# Improving a minibinder by successive mutation

The target is a peptidoglycan lytic exotransglycosylase from Gammaproteobacteria.

Target sequence: MPENARIREQKQKYLRNKSYLHDVTLRAEPYMYWIAGQVKKRNMPMELVLLPIVESAFNPYATSGANAAGIWQIIPSTGRNYGLKQTHNYDARRDVVASTTAALNMMQRLNKCSTETGC

Starting binder sequence: MLSKSEKRREKKMAKIKKLIKKLINNSGGESPEVVAILARVYSKLFHYFRTAGSEDEQEKVDMRMELVIAFLEELNKEAKENKEEEEENN

Backbone model:
Amino acid sequence: MPENARIREQKQKYLRNKSYLHDVTLRAEPYMYWIAGQVKKRNMPMELVLLPIVESAFNPYATSGANAAGIWQIIPSTGRNYGLKQTHNYDARRDVVASTTAALNMMQRLNKCSTETGC
Amino acid sequence: MLSKSEKRREKKMAKIKKLIKKLINNSGGESPEVVAILARVYSKLFHYFRTAGSEDEQEKVDMRMELVIAFLEELNKEAKENKEEEEENN
């Protein structure tokens, strides 16, 4: 019954892909809950949680060729402007809590500037 | 001539676009801020899709696409449930 074997094979492939996605989500889940709470507290759109997914897949160690770092892919100058300490052995851009605070502060200020003329 | 893996990622990009359009419809509007966020998400993924050359880069793009799809599906589910609750209460 080759159709049954093909159906079984596709089902197993789907379940493996679902399990892989589940594993990555579980790694990111504590960050996502806390970040979602921060977004909600600030009255910002929940869709903002998509940004660290697309920027870094929630990997705090992600570094781009342009030296953007962390889950939010913050460049060094922006990080310093928003209080992210960067020393020889410590980079707050990789600190999930500190970088999320900085990223949301930055996006909140940019949105305020877009709706107001005083920036 | 796209490879099998490129065709698969292209289908995922199309699915993401459809999920974004559906989310905007289910949330009952076009908040300019939300639309801008979703456009930025799509634009970044499209850039990674077009520029990933190594096998490692391609896998990272694929994983990001899957996570974006999963989260967009969750957001769409929540938006649909909220819309149905509003209709029941009216």

Every effect reported here rests on how a structure prediction model scored the interface, so structures and outcomes alike are computed, not measured.

1. The first mutant carried L38S+K44L+Y48H, all on helix 2 of the binder. In the reference, at this point the starting design, L38 packed against the target's E47, K44 packed on V54 and formed a salt bridge with E55, and Y48 only grazed V54 and E55. Predicted outcome of L38S+K44L+Y48H: strongly destabilizes the complex with the target. The model could not place the mutant reliably, so no new contacts can be read. A likely contributor is K44L, since leucine has no charge to pair with the target's E55. The reference stayed as it was.

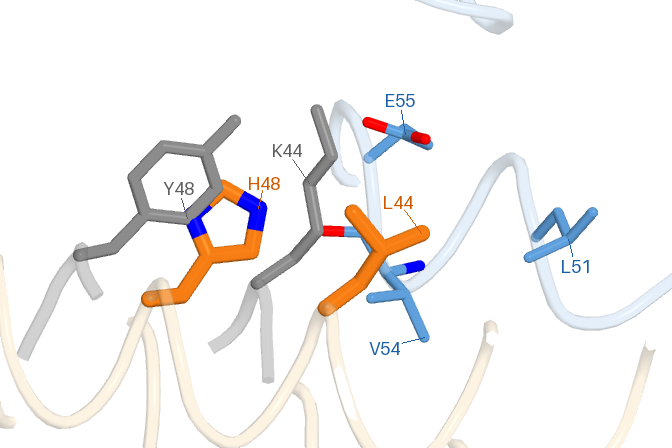
Close-up of K44L and Y48H, with the old side chains in gray, the new ones in orange and the target's L51, V54 and E55 in blue. Dashes in these pictures mark polar contacts in a single prediction; a bond that most other predictions lack is treated as absent in the text.

2. The next mutant combined R40K+R64W+L75H. On helix 2, R40 packed on the target's L51 and formed a salt bridge with E55. On helix 3, R64 packed on V54 and S56 and hydrogen-bonded to the backbone of V54, while L75 packed on M46 and E47. R40K+R64W+L75H was predicted to weaken binding severely. Again the model settled on no trustworthy arrangement. R40K keeps its positive charge, so the trouble may lie more with R64W, which puts a bulky, uncharged ring in place of a flexible, charged chain. The reference was kept.

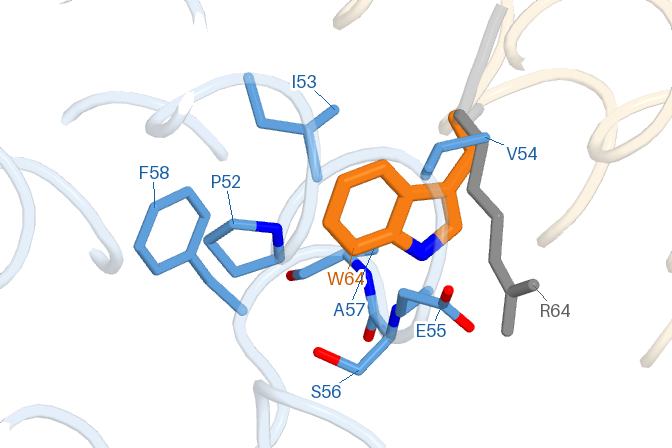
Close-up of R64W, with the mutant laid onto the reference's pose and the target's P52, I53, V54, E55, S56, A57 and F58 drawn.

3. E33D+M63E+L72R came next. E33, on helix 2, packed on the target's P45. On helix 3, M63 packed on Y20 and V24, and L72 on L50. Carrying E33D+M63E+L72R, the binder was expected to bind far worse than the reference. No dependable complex was modelled. The probable reason is that M63E and L72R set charged groups against largely nonpolar parts of the target, although the three mutations cannot be separated. The reference did not change.

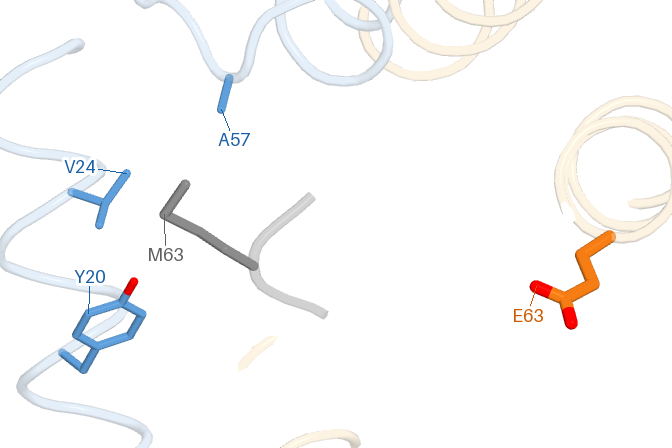
Close-up of M63E, with the mutant laid onto the reference's pose and the target's Y20, V24 and A57 drawn.

4. This mutant joined E33F to K60F and E84A. E33 still packed on the target's P45; K60 and E84, both on helix 3, had no steady contact with the target. Seemingly, the E33F+K60F+E84A mutant's affinity for the target was higher than the reference's, by prediction. F33 now packed on the target's P45, L48, M107 and N111, while F60 and A84 still touched nothing steadily. The binder's V41 gained packing on V54, and I37 lost its packing on P45. The wider contact of an aromatic ring at position 33 probably helped, though the other two mutations were never tested apart from it. This mutant became the new reference.

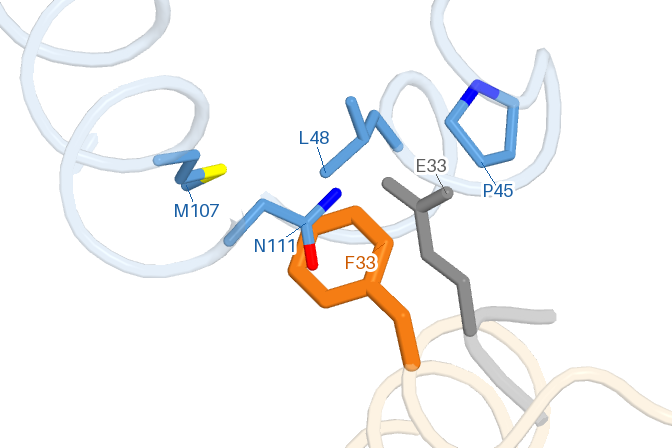
Close-up of E33F, with the target's P45, L48, M107 and N111 drawn.

5. Y48K+E57D followed. Y48, near the end of helix 2, hydrogen-bonded to the backbone of the target's V54; E57, on helix 3, had no steady contact. The Y48K+E57D mutant behaved, in the model, as a binder equivalent to the reference. K48 only brushed V54 and E55, and D57 touched nothing steadily. The lost hydrogen bond therefore seems to have mattered little in this setting. The mutant was not carried forward.

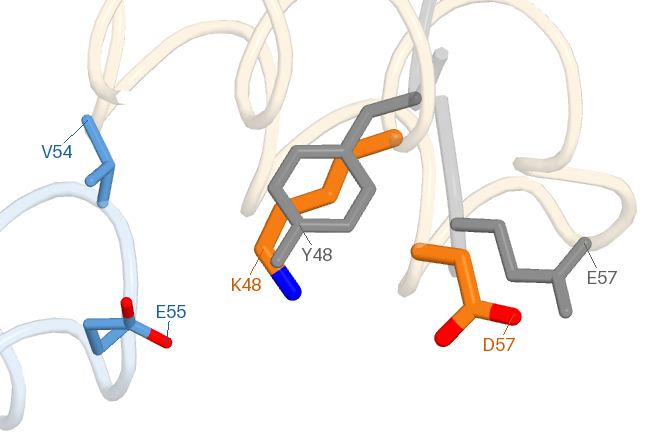
Close-up of Y48K and E57D, with the target's V54 and E55 drawn.

6. L38N+F71V changed two contact residues. L38 packed on the target's E47, and F71, on helix 3, packed on M32, V49 and L50. Predicted outcome of L38N+F71V: leaves the complex with the target about unchanged. N38 kept only a light touch on E47, while V71 packed on L50 and I53. The binder's V34 and L75 also lost their packing on E47. Valine is smaller than phenylalanine but still nonpolar, which may be enough at position 71. The reference remained in place.

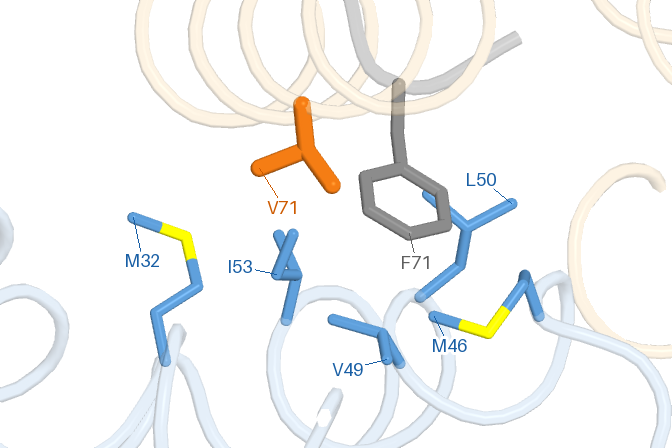
Close-up of F71V, with the target's M32, M46, V49, L50 and I53 drawn.

7. D56E+F60L altered two helix 3 residues, neither of which had a steady contact with the target. D56E+F60L was predicted to improve binding. E56 still made no steady contact, and L60 just reached the target's A57. The larger shifts were elsewhere: the binder's Y48 now packed on V54, and R64 packed on I53 and moved its hydrogen bond from the backbone of V54 to that of I53. These rearrangements may account for the gain, but the contacts do not show which mutation prompted them. This mutant became the reference.

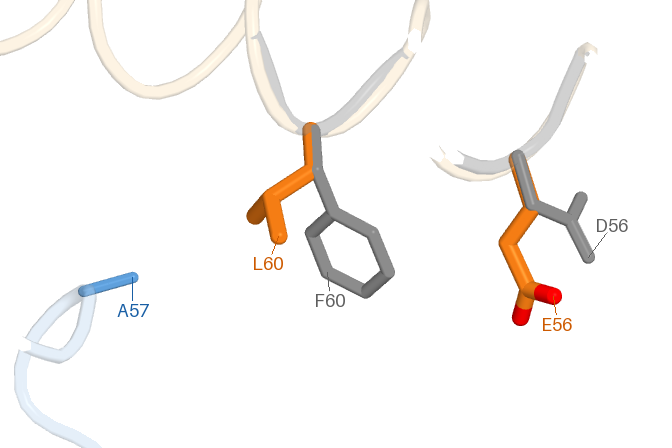
Close-up of D56E and F60L, with the old binder laid onto the new pose and the target's A57 drawn.

8. L23Y+K77Q was tried next. L23, on helix 1, packed on the target's E47; K77, on helix 3, had no steady contact. Carrying L23Y+K77Q, the binder was predicted to bind worse than the reference. Y23 kept its packing on E47 and added a hydrogen bond to it, Q77 stayed clear of the target, and the binder's Y48 lost its packing on V54. The added hydrogen bond evidently did not compensate, perhaps because tyrosine is bulkier than leucine. The reference was retained.

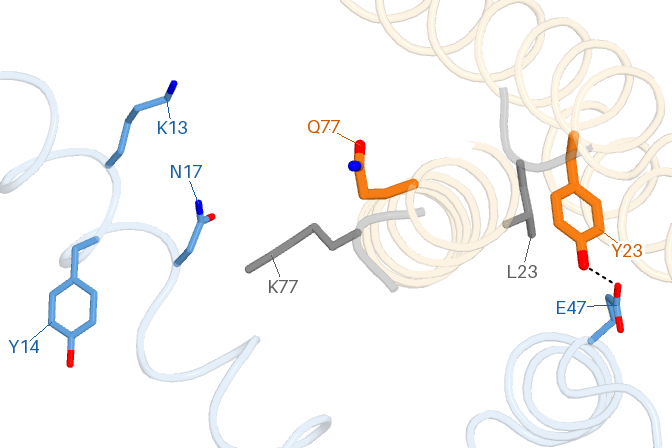
Close-up of L23Y and K77Q, with the target's K13, Y14, N17 and E47 drawn.

9. N26L+E66N+E74R involved one residue on helix 1 and two on helix 3, none in steady contact with the target. Seemingly, the N26L+E66N+E74R mutant's affinity for the target, as modelled, was higher than the reference's. The new side chains still made no steady contact. Instead, the binder's M63 gained packing on the target's V24, and L67 on A28. Any benefit must therefore be indirect, and the contacts do not say which mutation supplied it. This mutant became the reference.

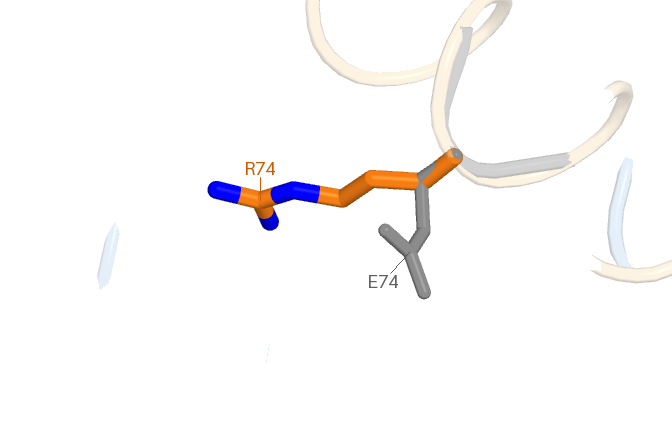
Close-up of E74R, with the old binder laid onto the new pose and no target residue close enough to be drawn.

10. R64I+L72W replaced two helix 3 contacts. R64 packed on the target's I53 and hydrogen-bonded to its backbone, while L72 packed on L50. The R64I+L72W mutant behaved, by prediction, as a badly compromised binder. The model gave no reliable placement. Isoleucine cannot make the hydrogen bond that R64 made, which is a plausible part of the loss; the much larger tryptophan at position 72 may be another. The reference was unchanged.

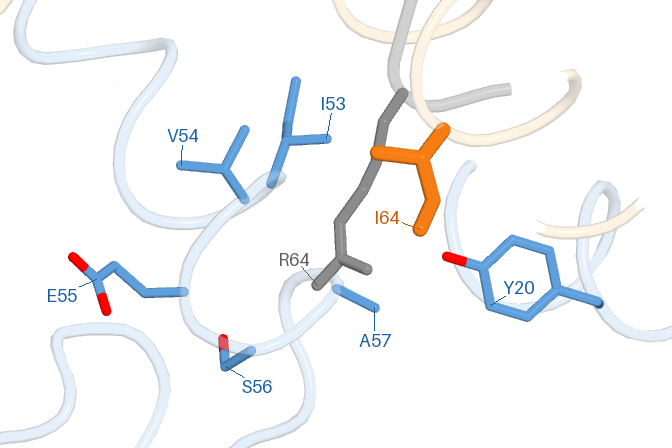
Close-up of R64I, with the target's Y20, I53, V54, E55, S56 and A57 drawn.

11. E56D+F71V returned to two positions seen before. E56 now packed on and hydrogen-bonded to the target's N17, and F71 packed on M32, M46, V49 and L50. Predicted outcome of E56D+F71V: leaves the complex with the target much as it was. D56 lost its steady contact, and V71 kept only L50. Aspartate's shorter side chain probably explains the lost reach to N17, a contact that seems dispensable here. The reference stood.

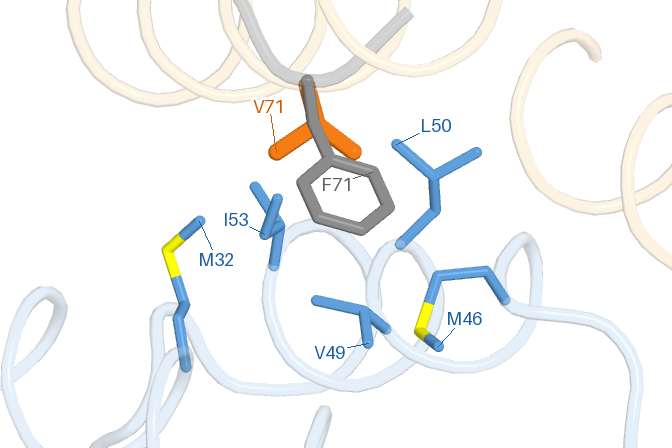
Close-up of F71V, with the target's M32, M46, V49, L50 and I53 drawn.

12. F33I+K44E+L67I touched both main helices. F33 packed on the target's P45, L48, M107 and N111; K44 packed on V54 and E55 and formed a salt bridge with E55; L67, on helix 3, packed on A28 and I53. F33I+K44E+L67I was predicted to weaken binding greatly. The binder settled in a different pose, with I33 against the target's M32 and Y33, E44 hydrogen-bonded to the backbone of M46 but near the like-charged E47, and I67 without steady contact. Reversing the charge at position 44 probably contributed, since E44 could no longer pair with E55. The reference held.

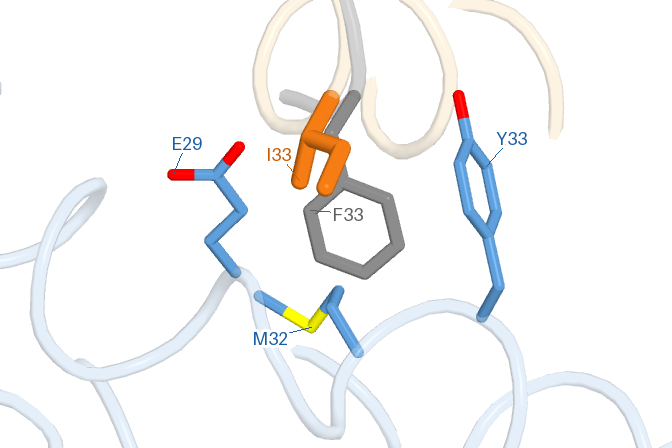
Close-up of F33I, with the old binder laid onto the new pose and the target's E29, M32 and Y33 drawn.

13. L38M+K44R+L45Y altered helix 2 alone. L38 packed on the target's E47, K44 held its salt bridge with E55, and L45 packed on V54. Carrying L38M+K44R+L45Y, the binder was expected to bind far worse than the reference. It had no trustworthy modelled pose. K44R preserves the positive charge, so charge loss is not the explanation; the larger, more polar tyrosine beside V54 is one candidate. The reference was kept.

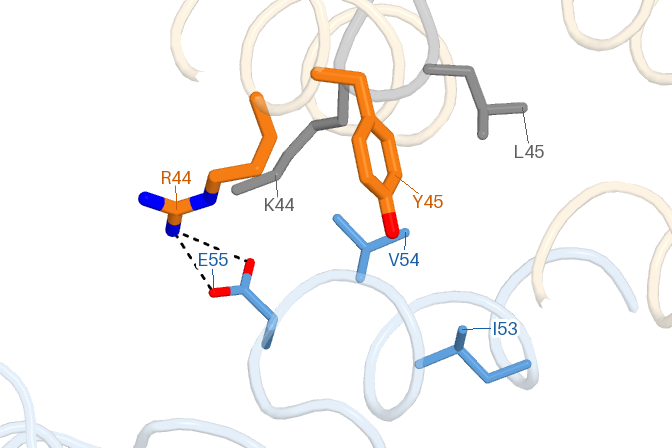
Close-up of K44R and L45Y, with the target's I53, V54 and E55 drawn.

14. F33Y+R40W changed two more helix 2 contacts. F33 packed on the target's P45, L48, M107 and N111, while R40 packed on L51 and formed a salt bridge with E55. Seemingly, the F33Y+R40W mutant's affinity for the target was lower than the reference's, by prediction. Y33 packed on only P45 and N111 but hydrogen-bonded to the backbone of M107, and W40 hydrogen-bonded to E55. The loss of R40's positive charge opposite E55 is a likely factor. The reference remained.

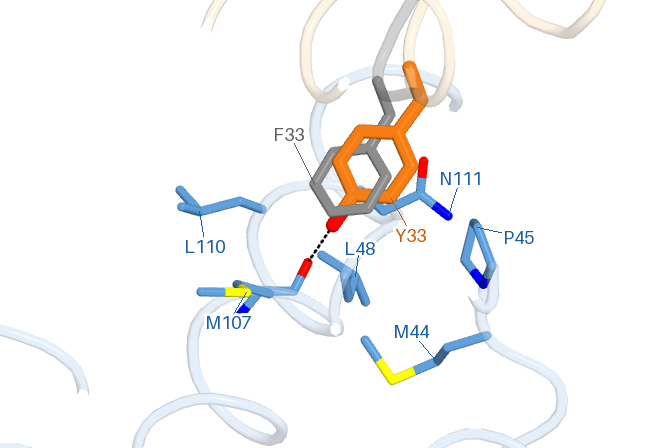
Close-up of F33Y, with the target's M44, P45, L48, M107, L110 and N111 drawn.

15. R64W+L67N paired two helix 3 residues. R64 packed on the target's I53 and hydrogen-bonded to its backbone; L67 packed on A28 and I53. The R64W+L67N mutant behaved, in the model, as a severely compromised binder, with no dependable pose. Polar asparagine is probably a poor match for the nonpolar A28 and I53, but R64W may be equally to blame. The reference did not change.

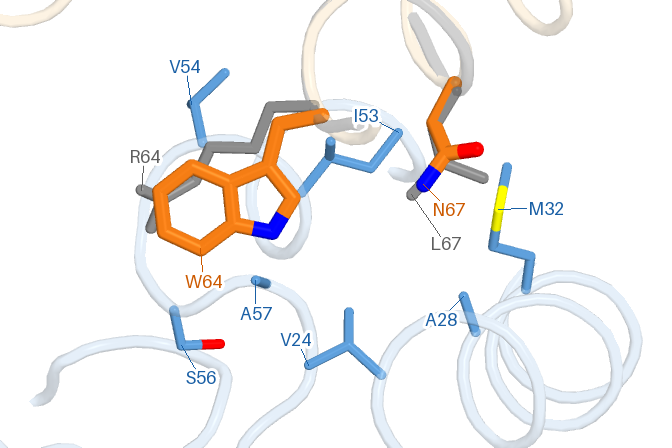
Close-up of R64W and L67N, with the mutant laid onto the reference's pose and the target's V24, A28, M32, I53, V54, S56 and A57 drawn.

16. L45W+Y48L+R64V followed. L45 packed on the target's V54, Y48 packed on V54 and hydrogen-bonded to its backbone, and R64 did the same at I53. Predicted outcome of L45W+Y48L+R64V: strongly destabilizes the complex with the target. No placement was reliable. Neither leucine nor valine can replace the side-chain hydrogen bonds of Y48 and R64, which probably counted against this mutant. The reference was retained.

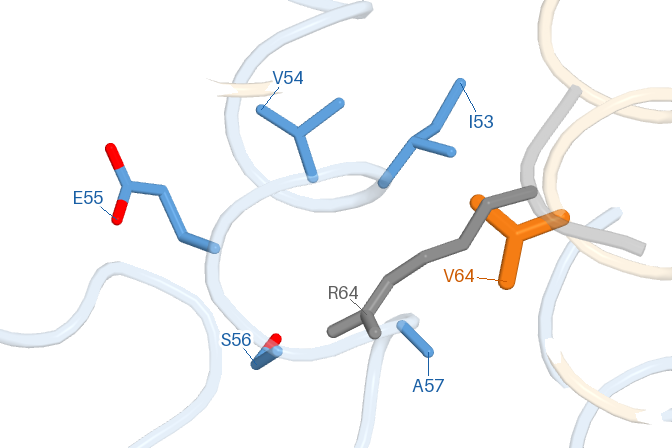
Close-up of R64V, with the mutant laid onto the reference's pose and the target's I53, V54, E55, S56 and A57 drawn.

17. E56A+E59D+R64H all lay on helix 3. E56 packed on and hydrogen-bonded to the target's N17, E59 packed on L21, and R64 packed on I53 and hydrogen-bonded to its backbone. E56A+E59D+R64H was predicted to weaken binding markedly. A56 still packed on N17, D59 merely skimmed L21, and H64 packed on A57 instead of I53. The binder's Y48, L67 and V68 also lost packing on V54, A28 and L50, respectively. Histidine's shorter reach may explain the lost hydrogen bond at I53. The reference stayed.

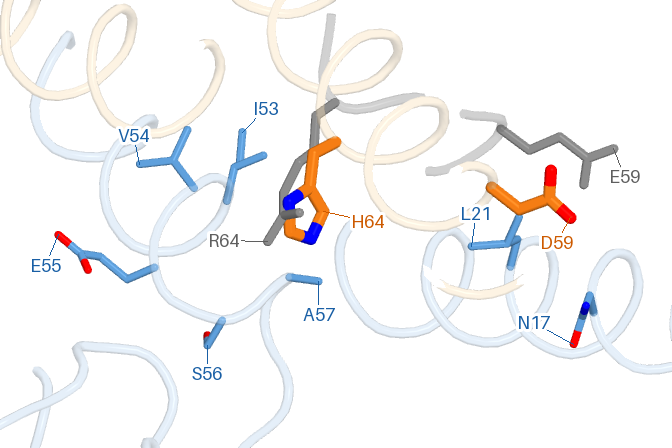
Close-up of E59D and R64H, with the target's N17, L21, I53, V54, E55, S56 and A57 drawn.

18. K44L+L67D+L75M was next. K44 packed on the target's V54 and E55 with a salt bridge to E55, L67 packed on A28 and I53, and L75 packed on E47. Carrying K44L+L67D+L75M, the binder was predicted to bind far worse than the reference. L44 kept the packing but not the salt bridge, D67 scarcely met A28 and I53, and M75 packed on M46 and E47. The binder's R64 moved its hydrogen bond from the backbone of I53 to that of V54, while Y48 and E59 lost their packing. A charged aspartate against nonpolar A28 and I53 is a likely cause, alongside the missing salt bridge. The reference was unchanged.

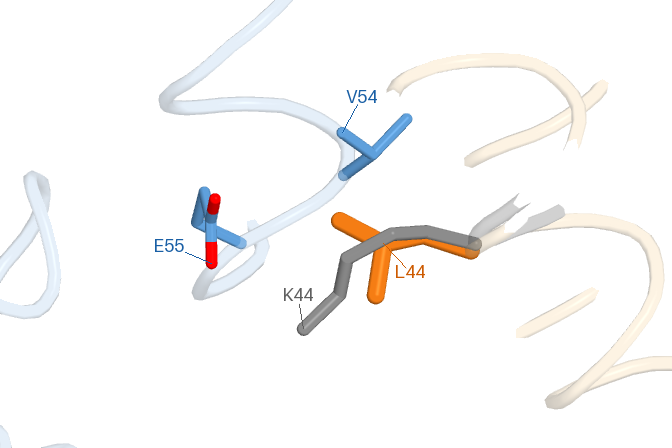
Close-up of K44L, with the target's V54 and E55 drawn.

19. R64K+L67Q+L72F again altered helix 3. R64 packed on the target's I53 and hydrogen-bonded to its backbone, L67 packed on A28 and I53, and L72 packed on L50. Seemingly, the R64K+L67Q+L72F mutant's affinity for the target was far lower than the reference's, by prediction. K64 packed on A57 only, Q67 kept I53 but lost A28, and F72 still packed on L50. The binder's Y48 and E59 lost their packing too. Lysine keeps the positive charge, so charge alone does not seem to be enough at position 64. The reference remained the mutant from paragraph 9.

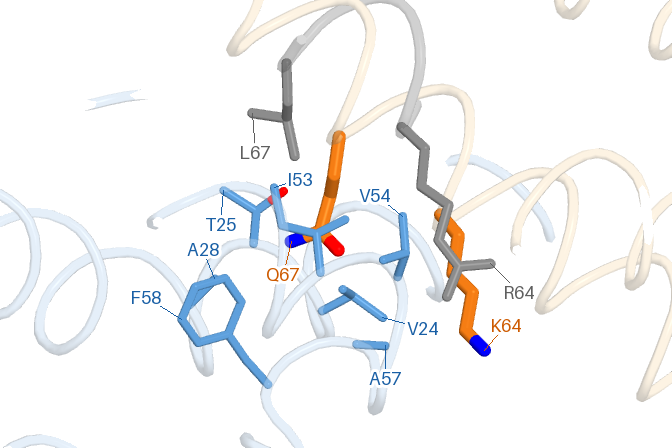
Close-up of R64K and L67Q, with the target's V24, T25, A28, I53, V54, A57 and F58 drawn.

That mutant is the best design overall, and it is predicted to bind far better than the starting design. It differs from the start by N26L, E33F, D56E, K60L, E66N, E74R and E84A.

Final binder sequence: MLSKSEKRREKKMAKIKKLIKKLINLSGGESPFVVAILARVYSKLFHYFRTAGSEEEQELVDMRMNLVIAFLERLNKEAKENKAEEEENN

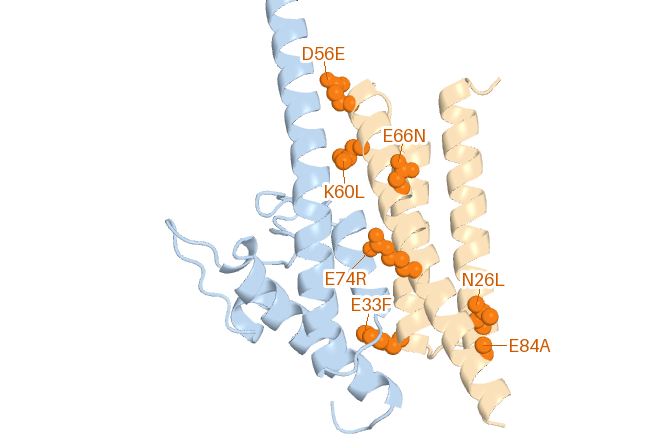
The whole final complex, with the target in pale blue, the binder in pale orange and the side chains that differ from the start shown as orange spheres.

What does this target want from a binder? The predictions favor two helices, 2 and 3, that lay nonpolar side chains over the target's nonpolar surface and place a few positive charges at its edge. At position 33, phenylalanine is favored: it reaches P45, L48, M107 and N111, and the mutants with aspartate, isoleucine or tyrosine there all fared worse, though always with other mutations. Positions 40 and 44 face the target's E55 and favor arginine and lysine, respectively. Uncharged or negative replacements coincided with losses, and so did the charge-keeping R40K and K44R, in mixed company.

R64 deserves the most caution. Tryptophan, isoleucine, valine, histidine and lysine all came with large predicted losses, but never alone. Leucine is the safer choice at positions 45, 67 and 72, with polar or charged groups especially doubtful at 67. Leucine at 23 and methionine at 63 also look worth keeping.

Other positions are more forgiving. F71V twice left predicted binding about the same, as did L38N and Y48K once each, although other replacements at 38 and 48 appeared in failed combinations. Finally, two of the three gains included mutations without steady contacts of their own, so residues outside the interface merit testing too, even when the contacts cannot explain their effect.